How a nanobody engages a metal-binding protein, residue by residue

The surface in question is a mixed patch on a metal-binding protein. Its centre is greasy (F95, F103 and M65), with charged residues around it (E61, E91, K101 and R127). A loop running through C120, P123 and A126 forms one edge, and L50, N55 and P57 form another. The binder is a nanobody that covers this patch with all three of its CDR loops. Every structure and every binding effect below was predicted in silico, and none was measured, so whether any of these designs really binds is unknown.

Target sequence: METSKYEGYINRAKRMGAKEVKLIPADSVVTAQWVRAKCQFGCGVYGKRLTCPPNSPTPEETQRMVNAYQHALLIHGDENTPVNRIVVRLEKRMFLDGYEKAFGMGGGPCFLCEECVEQCRYPDQARPSMEACGIDVYSTVRAHGLPIEVLKNENCKPNYYGLVLIE

Starting nanobody: EVQLVESGGGLVQAGESLRLSCAASGSIYFLLRMGWYRQPPGKQREGVAAISWADSTYYAESVKGRFAISKANAKNTVYLQMNSLRPEDTAVYYCWVFANMQFYWGQGTQVTVSS

Predicted structure:
């Protein structure tokens, strides 16, 4: 794995408070149908945000998107890590560096606006969570030996993981 | 879904200009990026230019200073102004958008630059 190519992004995420950042193959991202069902019935923001189900990609749509990539950064934080802000910042930097497909997914719902309107007002900043896109965060991070304790408290609360699809 | 309609391609002489446009239609609730790539004859496709919702731009080195990307967010439309065209700019030009957290691309429009 050519980690030196992405070292600048890894270091930027760590400076912003990430505890660990791991370059992973994009095909190691696990999607599952049940993930969106959990979000639909387990949190109060379902249908209320453009970054949440049913507006966010389905697991099938996410899988098709992920299949077009080779590399991603998996970002692990804690309660003090601004995971959503980190994925947005990395995505923008990657875009400016020529990774036109770069796309970040955070750990929790978007709260940039009091309520969403028909077309997102801040699409350069608003991002779905990994789970809102149908990513099984537990299976994905466990495959890479990263810690995960968030499942006990998964009532649409932010997890401490984000993902940036690079190329 | 989201559909793209490209226009503005054609045959021109070296040194002339063309303006490509691409309108995205359909239910668009999230529009992040729009751009262009091209496929020259017998070569692999290559990125040309991209613009974000907040007007950040990227240009391939081969087109910097000659091409300008712009957009009209209210029309979900991206434009590529191509100035000082050269024969090596001959290619099929494809627009793409990242909308509703997915990529969409057009069918392409031919640009031919004769010497």
């Amino acid at each position: 794995m050519e980690t030196s190519k992405y070292e600048g992004y890894i270091n930027r995420a760590k400076r912003m408070g990430a505890k660990e950042v791991k370059l992973i193959p994009a095909d190691s991202v696990v999607t599952a149908q049940w993930v969106r069902a959990k979000c639909q019935f387990g949190c109060g923001v379902y249908g209320k945000r453009l970054t949440c189900p049913p507006n966010s990609p389905t697991p099938e749509e996410t899988q098709r998107m992920v299949n077009a990539y080779q590399h991603a950064l998996l970002i692990h934080g804690d309660e003090n890590t601004p995971v959503n802000r980190i994925v947005v910042r990395l995505e923008k930097r990657m875009f400016l560096d020529g990774y036109e497909k770069a796309f970040g997914m955070g750990g929790g719902p978007c709260f940039l606006c009091e309520e969403c309107v028909e077309q997102c007002r801040y699409p350069d900043q608003a991002r779905p969570s990994m789970e809102a896109c149908g990513i099984d965060v537990y299976s994905t991070v466990r495959a890479h030996g990263l810690p995960i304790e968030v499942l006990k408290n998964e009532n649409c609360k932010p997890n401490y993981y984000g993902l940036v699809l690079i190329e | 879904e989201v559909q793209l309609v490209e226009s503005g391609g054609g045959l021109v002489q070296a040194g002339e200009s063309l303006r490509l446009s691409c309108a995205a239609s359909g239910s668009i609730y999230f529009l992040l990026r729009m751009g262009w790539y091209r496929q020259p004859p017998g070569k692999q496709r290559e990125g040309v230019a991209a613009i974000s919702w907040a007007d950040s731009t990227y240009y391939a080195e081969s087109v910097k200073g000659r091409f300008a990307i712009s957009k009209a967010n209210a029309k979900n439309t991206v434009y590529l102004q191509m100035n000082s065209l050269r024969p090596e700019d001959t290619a099929v030009y494809y627009c793409w958008v990242f909308a509703n957290m997915q990529f969409y691309w057009g069918q392409g429009t031919q640009v031919t630059v004769s010497s």

Numbering simply counts along each chain as shown, so it won't match the usual antibody schemes. In the starting model, CDR1 supplied Y29, F30, L32 and R33. R33 was the busiest of these, with a salt bridge to the target's E91, packing against F95, and hydrogen bonds to the backbone of E100 and A102. CDR2 laid A50, S52, W53 and Y58 over the target's F95, G98, P123 and D124. CDR3 brought W96, F98, M101, Q102 and F103 to the rest. "The current lead" means the best design so far, and each step was built on it and compared with it.

1. The first step made two CDR1 replacements in the starting design, I28→A+L31→W. In this variant the interaction with the target was predicted to be weakened, so the starting design stayed the current lead. I28 and L31 had only grazed the target, at Q119 and P123. A28 made a backbone hydrogen bond to Q119, but W31 still only grazed Q119 and P123. Nearby, the binder's F30 lost its packing on A126 and W53 lost D124. The large new ring may have disturbed its neighbours without earning a contact of its own, though the pair can't be separated.

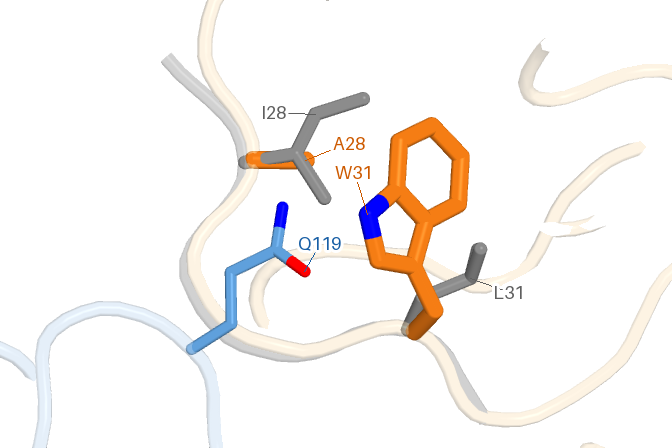
I28→A and L31→W in close-up, with the old side chains in gray, the new ones in orange and the target's Q119 in blue. In every panel, a dashed line is a polar contact in that particular model; some don't hold up in repeat predictions, and the text doesn't count them.

2. Next came F30→W in CDR1 with F98→L in CDR3. The F30→W+F98→L variant probably binds more strongly, according to the model, and it became the current lead. F30 had packed on the target's C120, P123 and A126. W30 kept C120 and P123, added F103 and R127, and hydrogen-bonded to the backbone of A126. L98 still packed on F103 but gave up M65. Elsewhere, Y58 gained F95 and L32 lost R127. Tryptophan offers a larger aromatic face plus a polar N–H, which may suit this edge, but the two replacements were never scored apart here.

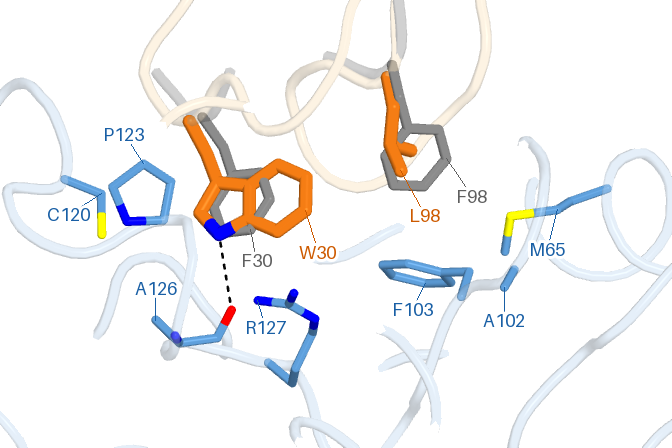
F30→W and F98→L in close-up, with the target's M65, A102, F103, C120, P123, A126 and R127.

3. This step was a single CDR3 replacement, N100→S. Adding it to the binder should make binding weaker, per the prediction, and the current lead stayed. N100 had only brushed the target's P57, and S100 had no lasting contact at all. Serine is the shorter side chain, so it may simply fall short, but so faint a contact hardly accounts for the result.

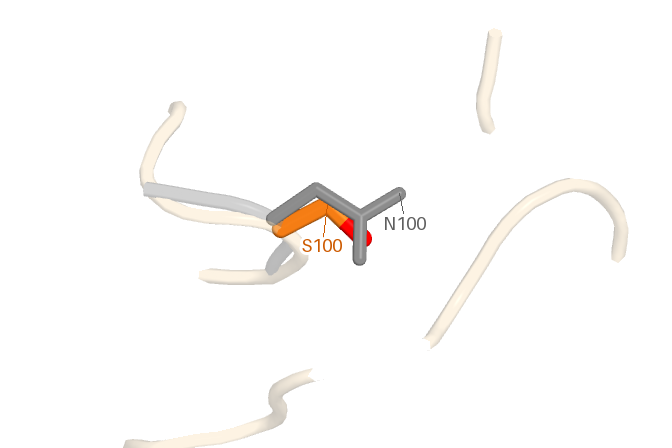
N100→S in close-up, with no target residue near enough to be drawn.

4. Two CDR1 positions changed together here, Y29→H+R33→G. Per the model, this pair probably lowers affinity for the target by a large margin, and it was dropped. Y29 had packed on L50 and N55, hydrogen-bonded to N55's backbone, and shared a backbone-to-backbone hydrogen bond with C120. R33 had its salt bridge to E91 and its contacts with F95, E100 and A102. Neither new residue could be placed reliably. Glycine has no side chain to pair with E91, which is a likely part of the loss, but H29 changed at the same time.

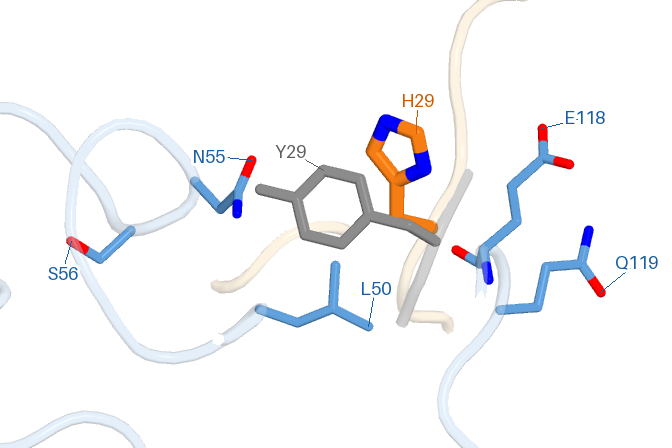
Y29→H in close-up, with the target's L50, N55, S56, E118 and Q119.

5. W30→F returned position 30 to its original residue, and Y58→E changed CDR2 alongside it. It is the W30→F+Y58→E variant whose binding is assessed here, and that binding was predicted to be far weaker than the current lead's, so the lead stood. W30 had covered F103, C120, P123 and R127, while Y58 had packed on F95 and G98. Neither replacement was placed with confidence. Trading an aromatic ring for a charged side chain beside greasy F95 looks unfavourable, but the step doesn't divide the blame.

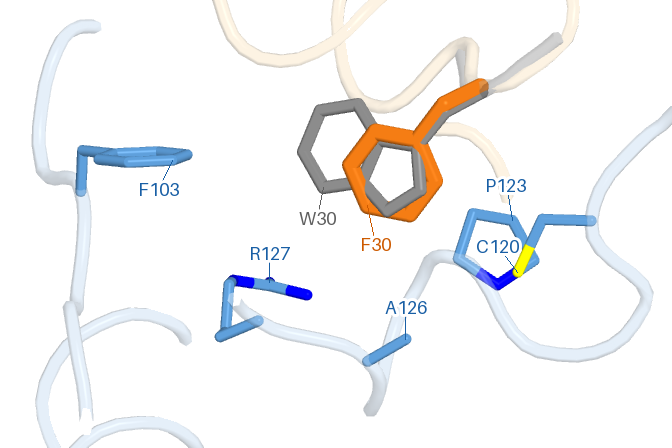
W30→F in close-up, with the target's F103, C120, P123, A126 and R127.

6. Here CDR2 received one replacement, S52→E. The predicted outcome for engagement of the target was an improvement, and this design became the current lead. S52 had only skimmed the target's F95. E52 packed on F95 and formed a salt bridge with K92, and the binder's own S56 gained a hydrogen bond to K92. E52 also sat close to the target's E91, a like charge. The likely reading is that pairing with K92 outweighed that repulsion.

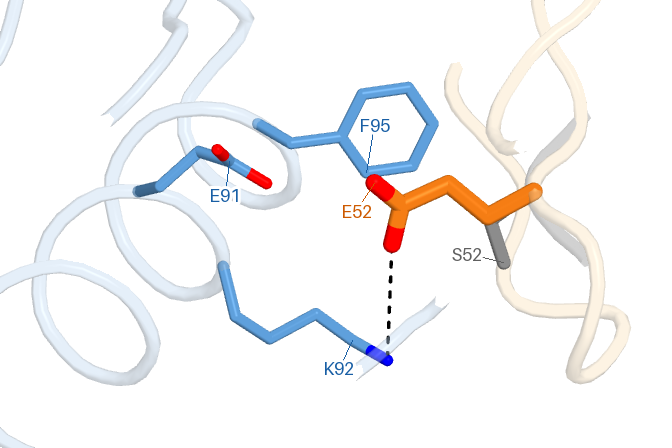
S52→E in close-up, with the target's E91, K92 and F95.

7. In CDR3, Q102→Y was tried. In this variant the interaction with the target was predicted to be preserved, at about the level of the current lead, which was kept. Q102 had packed on P57 and E61 and hydrogen-bonded to E61. Y102 still packed on E61, lost P57 and the E61 hydrogen bond, and picked up M65 and a hydrogen bond to R64. Tyrosine is both aromatic and polar, so it could plausibly replace the contacts it gave up.

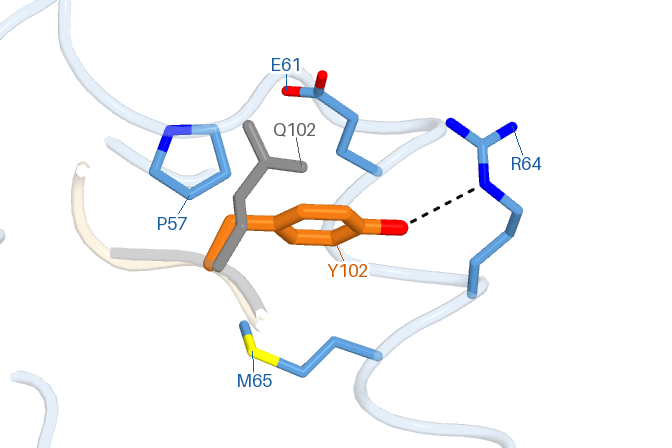
Q102→Y in close-up, with the target's P57, E61, R64 and M65.

8. Two leucines became serines in this step, L32→S+L98→S. The variant probably binds less strongly, by the model's estimate, and the current lead remained. L32's packing on D124 gave way to hydrogen bonds from S32 to P123's backbone and to R127. S98 lost touch with F103. The binder's R33 lost its hydrogen bond to E100's backbone and came near R127, a like charge, and Y58 lost F95. Small polar side chains probably can't replace leucine's greasy contact, at least at position 98, but the pair was tested only together.

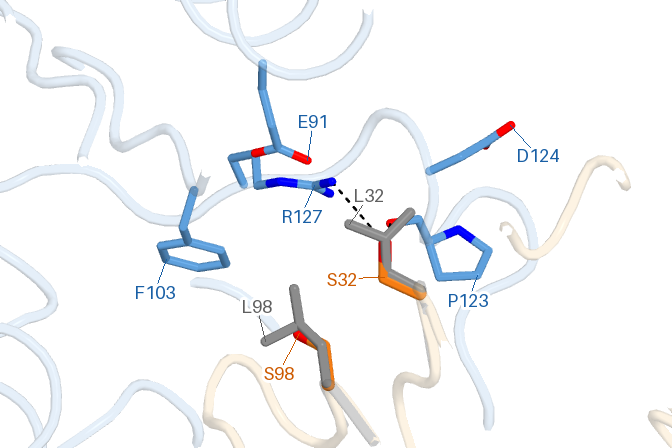
L32→S and L98→S in close-up, with the target's E91, F103, P123, D124 and R127.

9. L32→I then tested position 32 alone. Adding it to the binder should make binding much weaker, the model suggested, so it was not carried forward. L32 had packed on D124, whereas I32 packed on P123 instead, and Q102 lost its packing on P57. The two side chains are equally greasy and differ only in where they branch, so shape may matter here. The contacts alone don't explain so large a drop.

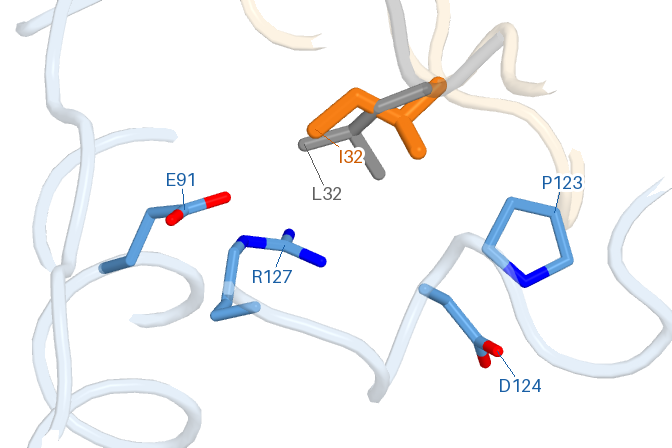
L32→I in close-up, with the target's E91, P123, D124 and R127.

10. Position 29 came up next, with Y29→R. Per the model, this replacement probably does not alter affinity for the target, and the current lead stayed. R29 kept the packing on L50 and the backbone-to-backbone hydrogen bond with C120. It lost the packing on N55 but still hydrogen-bonded to that residue. A long polar side chain seems able to stand in for tyrosine here.

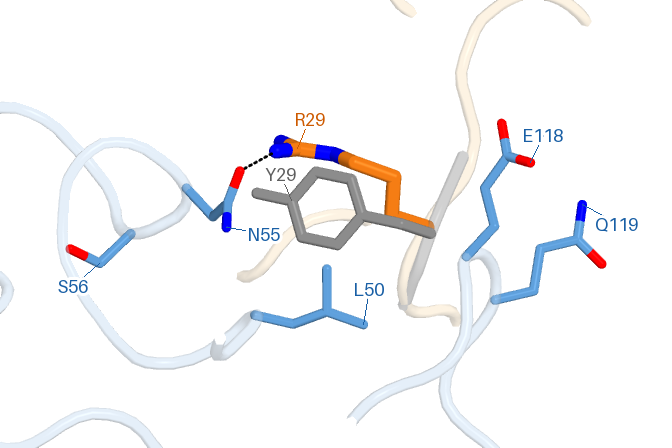
Y29→R in close-up, with the target's L50, N55, S56, E118 and Q119.

11. The same position was then given an acid, Y29→D. It is this variant whose binding is assessed, and it was predicted to be weaker than that of the current lead, which was retained. D29 kept L50 and the backbone pairing with C120, but both of tyrosine's contacts with N55 were gone. Losing N55 altogether is a plausible cause, and the negative charge may add to it.

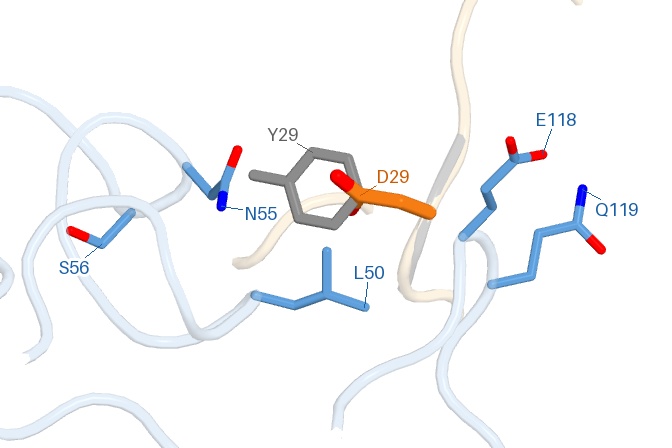
Y29→D in close-up, with the target's L50, N55, S56, E118 and Q119.

12. Y29→E tried the longer acid. The predicted outcome for engagement of the target was a loss, and the current lead was unchanged. E29 showed the same pattern as D29, with L50 and the C120 backbone pairing kept and N55 lost. The extra length recovered nothing, so an acid of either size appears to suit this spot poorly.

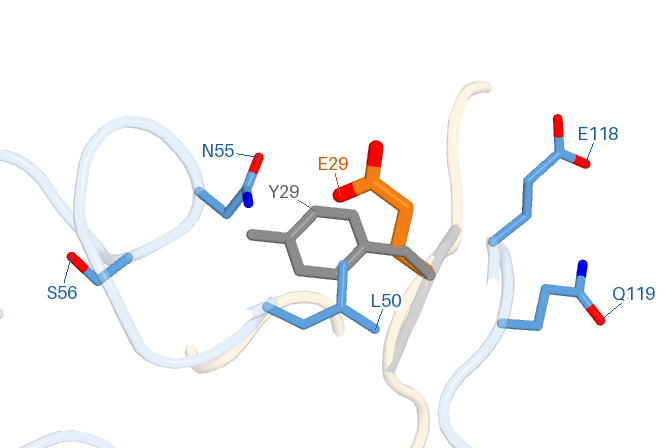
Y29→E in close-up, with the target's L50, N55, S56, E118 and Q119.

13. Back in CDR3, L98→I was tested by itself. In this variant the interaction with the target was predicted to be weakened, so L98 stayed. I98 still packed on F103, so the direct contact doesn't explain the result. Around it, L32 moved from D124 to F103 and R127, and the binder's E1 came close to the target's E61. That pair of like charges may have cost something.

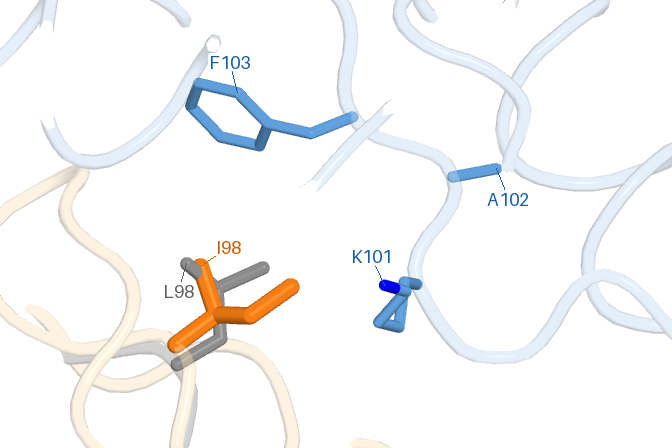
L98→I in close-up, with the target's K101, A102 and F103.

14. Y29→I put a purely greasy side chain at position 29. The variant probably binds about as strongly as the current lead, which was kept. I29 packed on L50 and N55 and retained the backbone pairing with C120, losing only the hydrogen bond to N55's backbone. Q102 also lost P57. Packing on N55 seems to be enough here without the side-chain hydrogen bond.

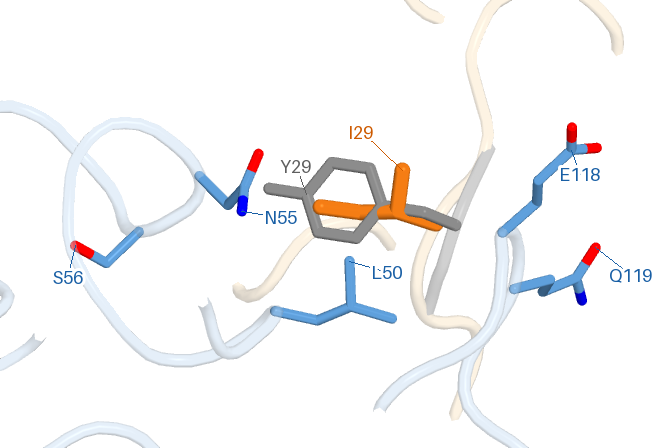
Y29→I in close-up, with the target's L50, N55, S56, E118 and Q119.

15. I28→W placed a large ring at the start of CDR1. Adding it should make binding much weaker, according to the prediction, and it was rejected. The backbone hydrogen bond from position 28 to Q119 survived, but the new side chain found no target contact of its own. R33 came near R127, a like charge, and Q102 lost P57. Tryptophan's bulk is the likely problem.

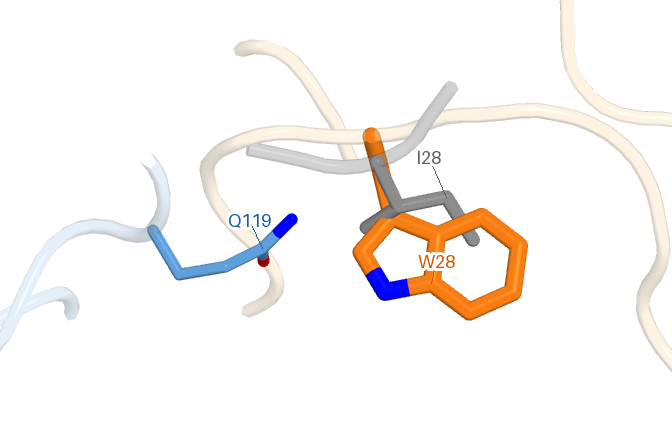
I28→W in close-up, with the target's Q119.

16. Y29→I returned, now joined by L32→Y. Per the model, Y29→I+L32→Y probably lowers affinity for the target by a large margin, and the current lead stood. I29 made the same contacts as it had alone, and Y32 packed on P123, D124 and R127, more than L32 had reached. Since Y29→I alone was roughly neutral, suspicion falls on L32→Y or on the combination. The contacts don't show why.

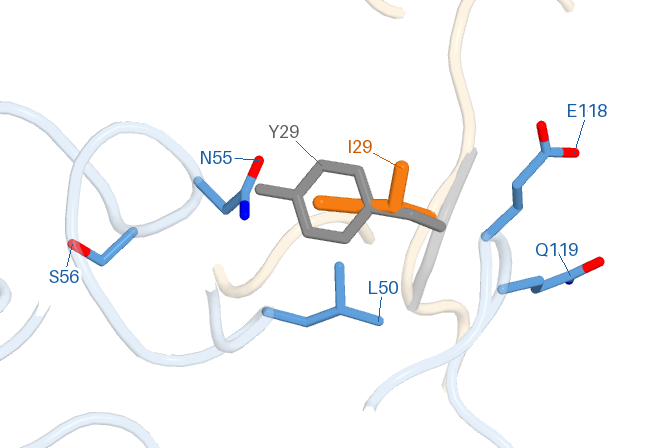
Y29→I in close-up, with the target's L50, N55, S56, E118 and Q119.

The best design overall was therefore the one from step 6, which carries F30→W, F98→L and S52→E. It was predicted to bind far better than the starting nanobody, with a confidently modelled interface.

Final nanobody: EVQLVESGGGLVQAGESLRLSCAASGSIYWLLRMGWYRQPPGKQREGVAAIEWADSTYYAESVKGRFAISKANAKNTVYLQMNSLRPEDTAVYYCWVLANMQFYWGQGTQVTVSS

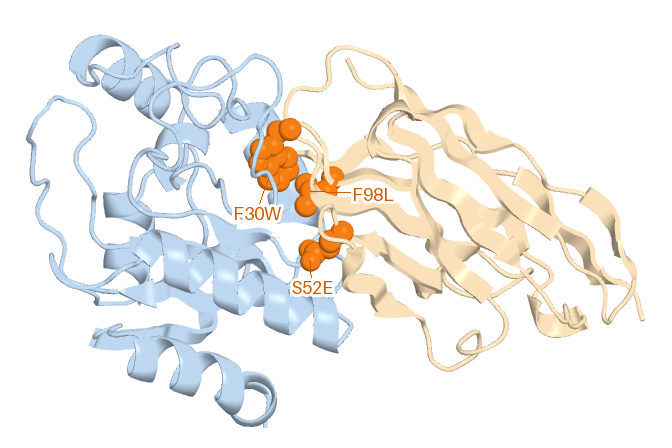
The whole final complex, with the target in pale blue, the binder in pale orange and the side chains that differ from the start as orange spheres.

So, what does this target want from a binder? The predictions favor an acid at position 52, where E52 can pair with K92, and this is the clearest gain because it was tested alone. They also favor W30 against C120, P123, F103 and R127, together with L98 on F103, though those two arrived as a pair. Keep leucine at both 32 and 98: isoleucine was predicted worse at each when tried alone, and the serine pair did no better. R33, facing E91 and F95, and the aromatic Y58 on F95 look worth keeping, but each was changed only alongside another residue.

Position 29 is forgiving. Tyrosine, arginine and isoleucine came out about equal, all of them still touching N55, while both acids lost that contact and ranked lower. Position 102 accepts glutamine or tyrosine. At 28, avoid tryptophan, and leave N100 alone even though its contact is slight. Finally, don't just count contacts: Y32 touched more of the target than L32 did, yet its design was predicted to be far weaker.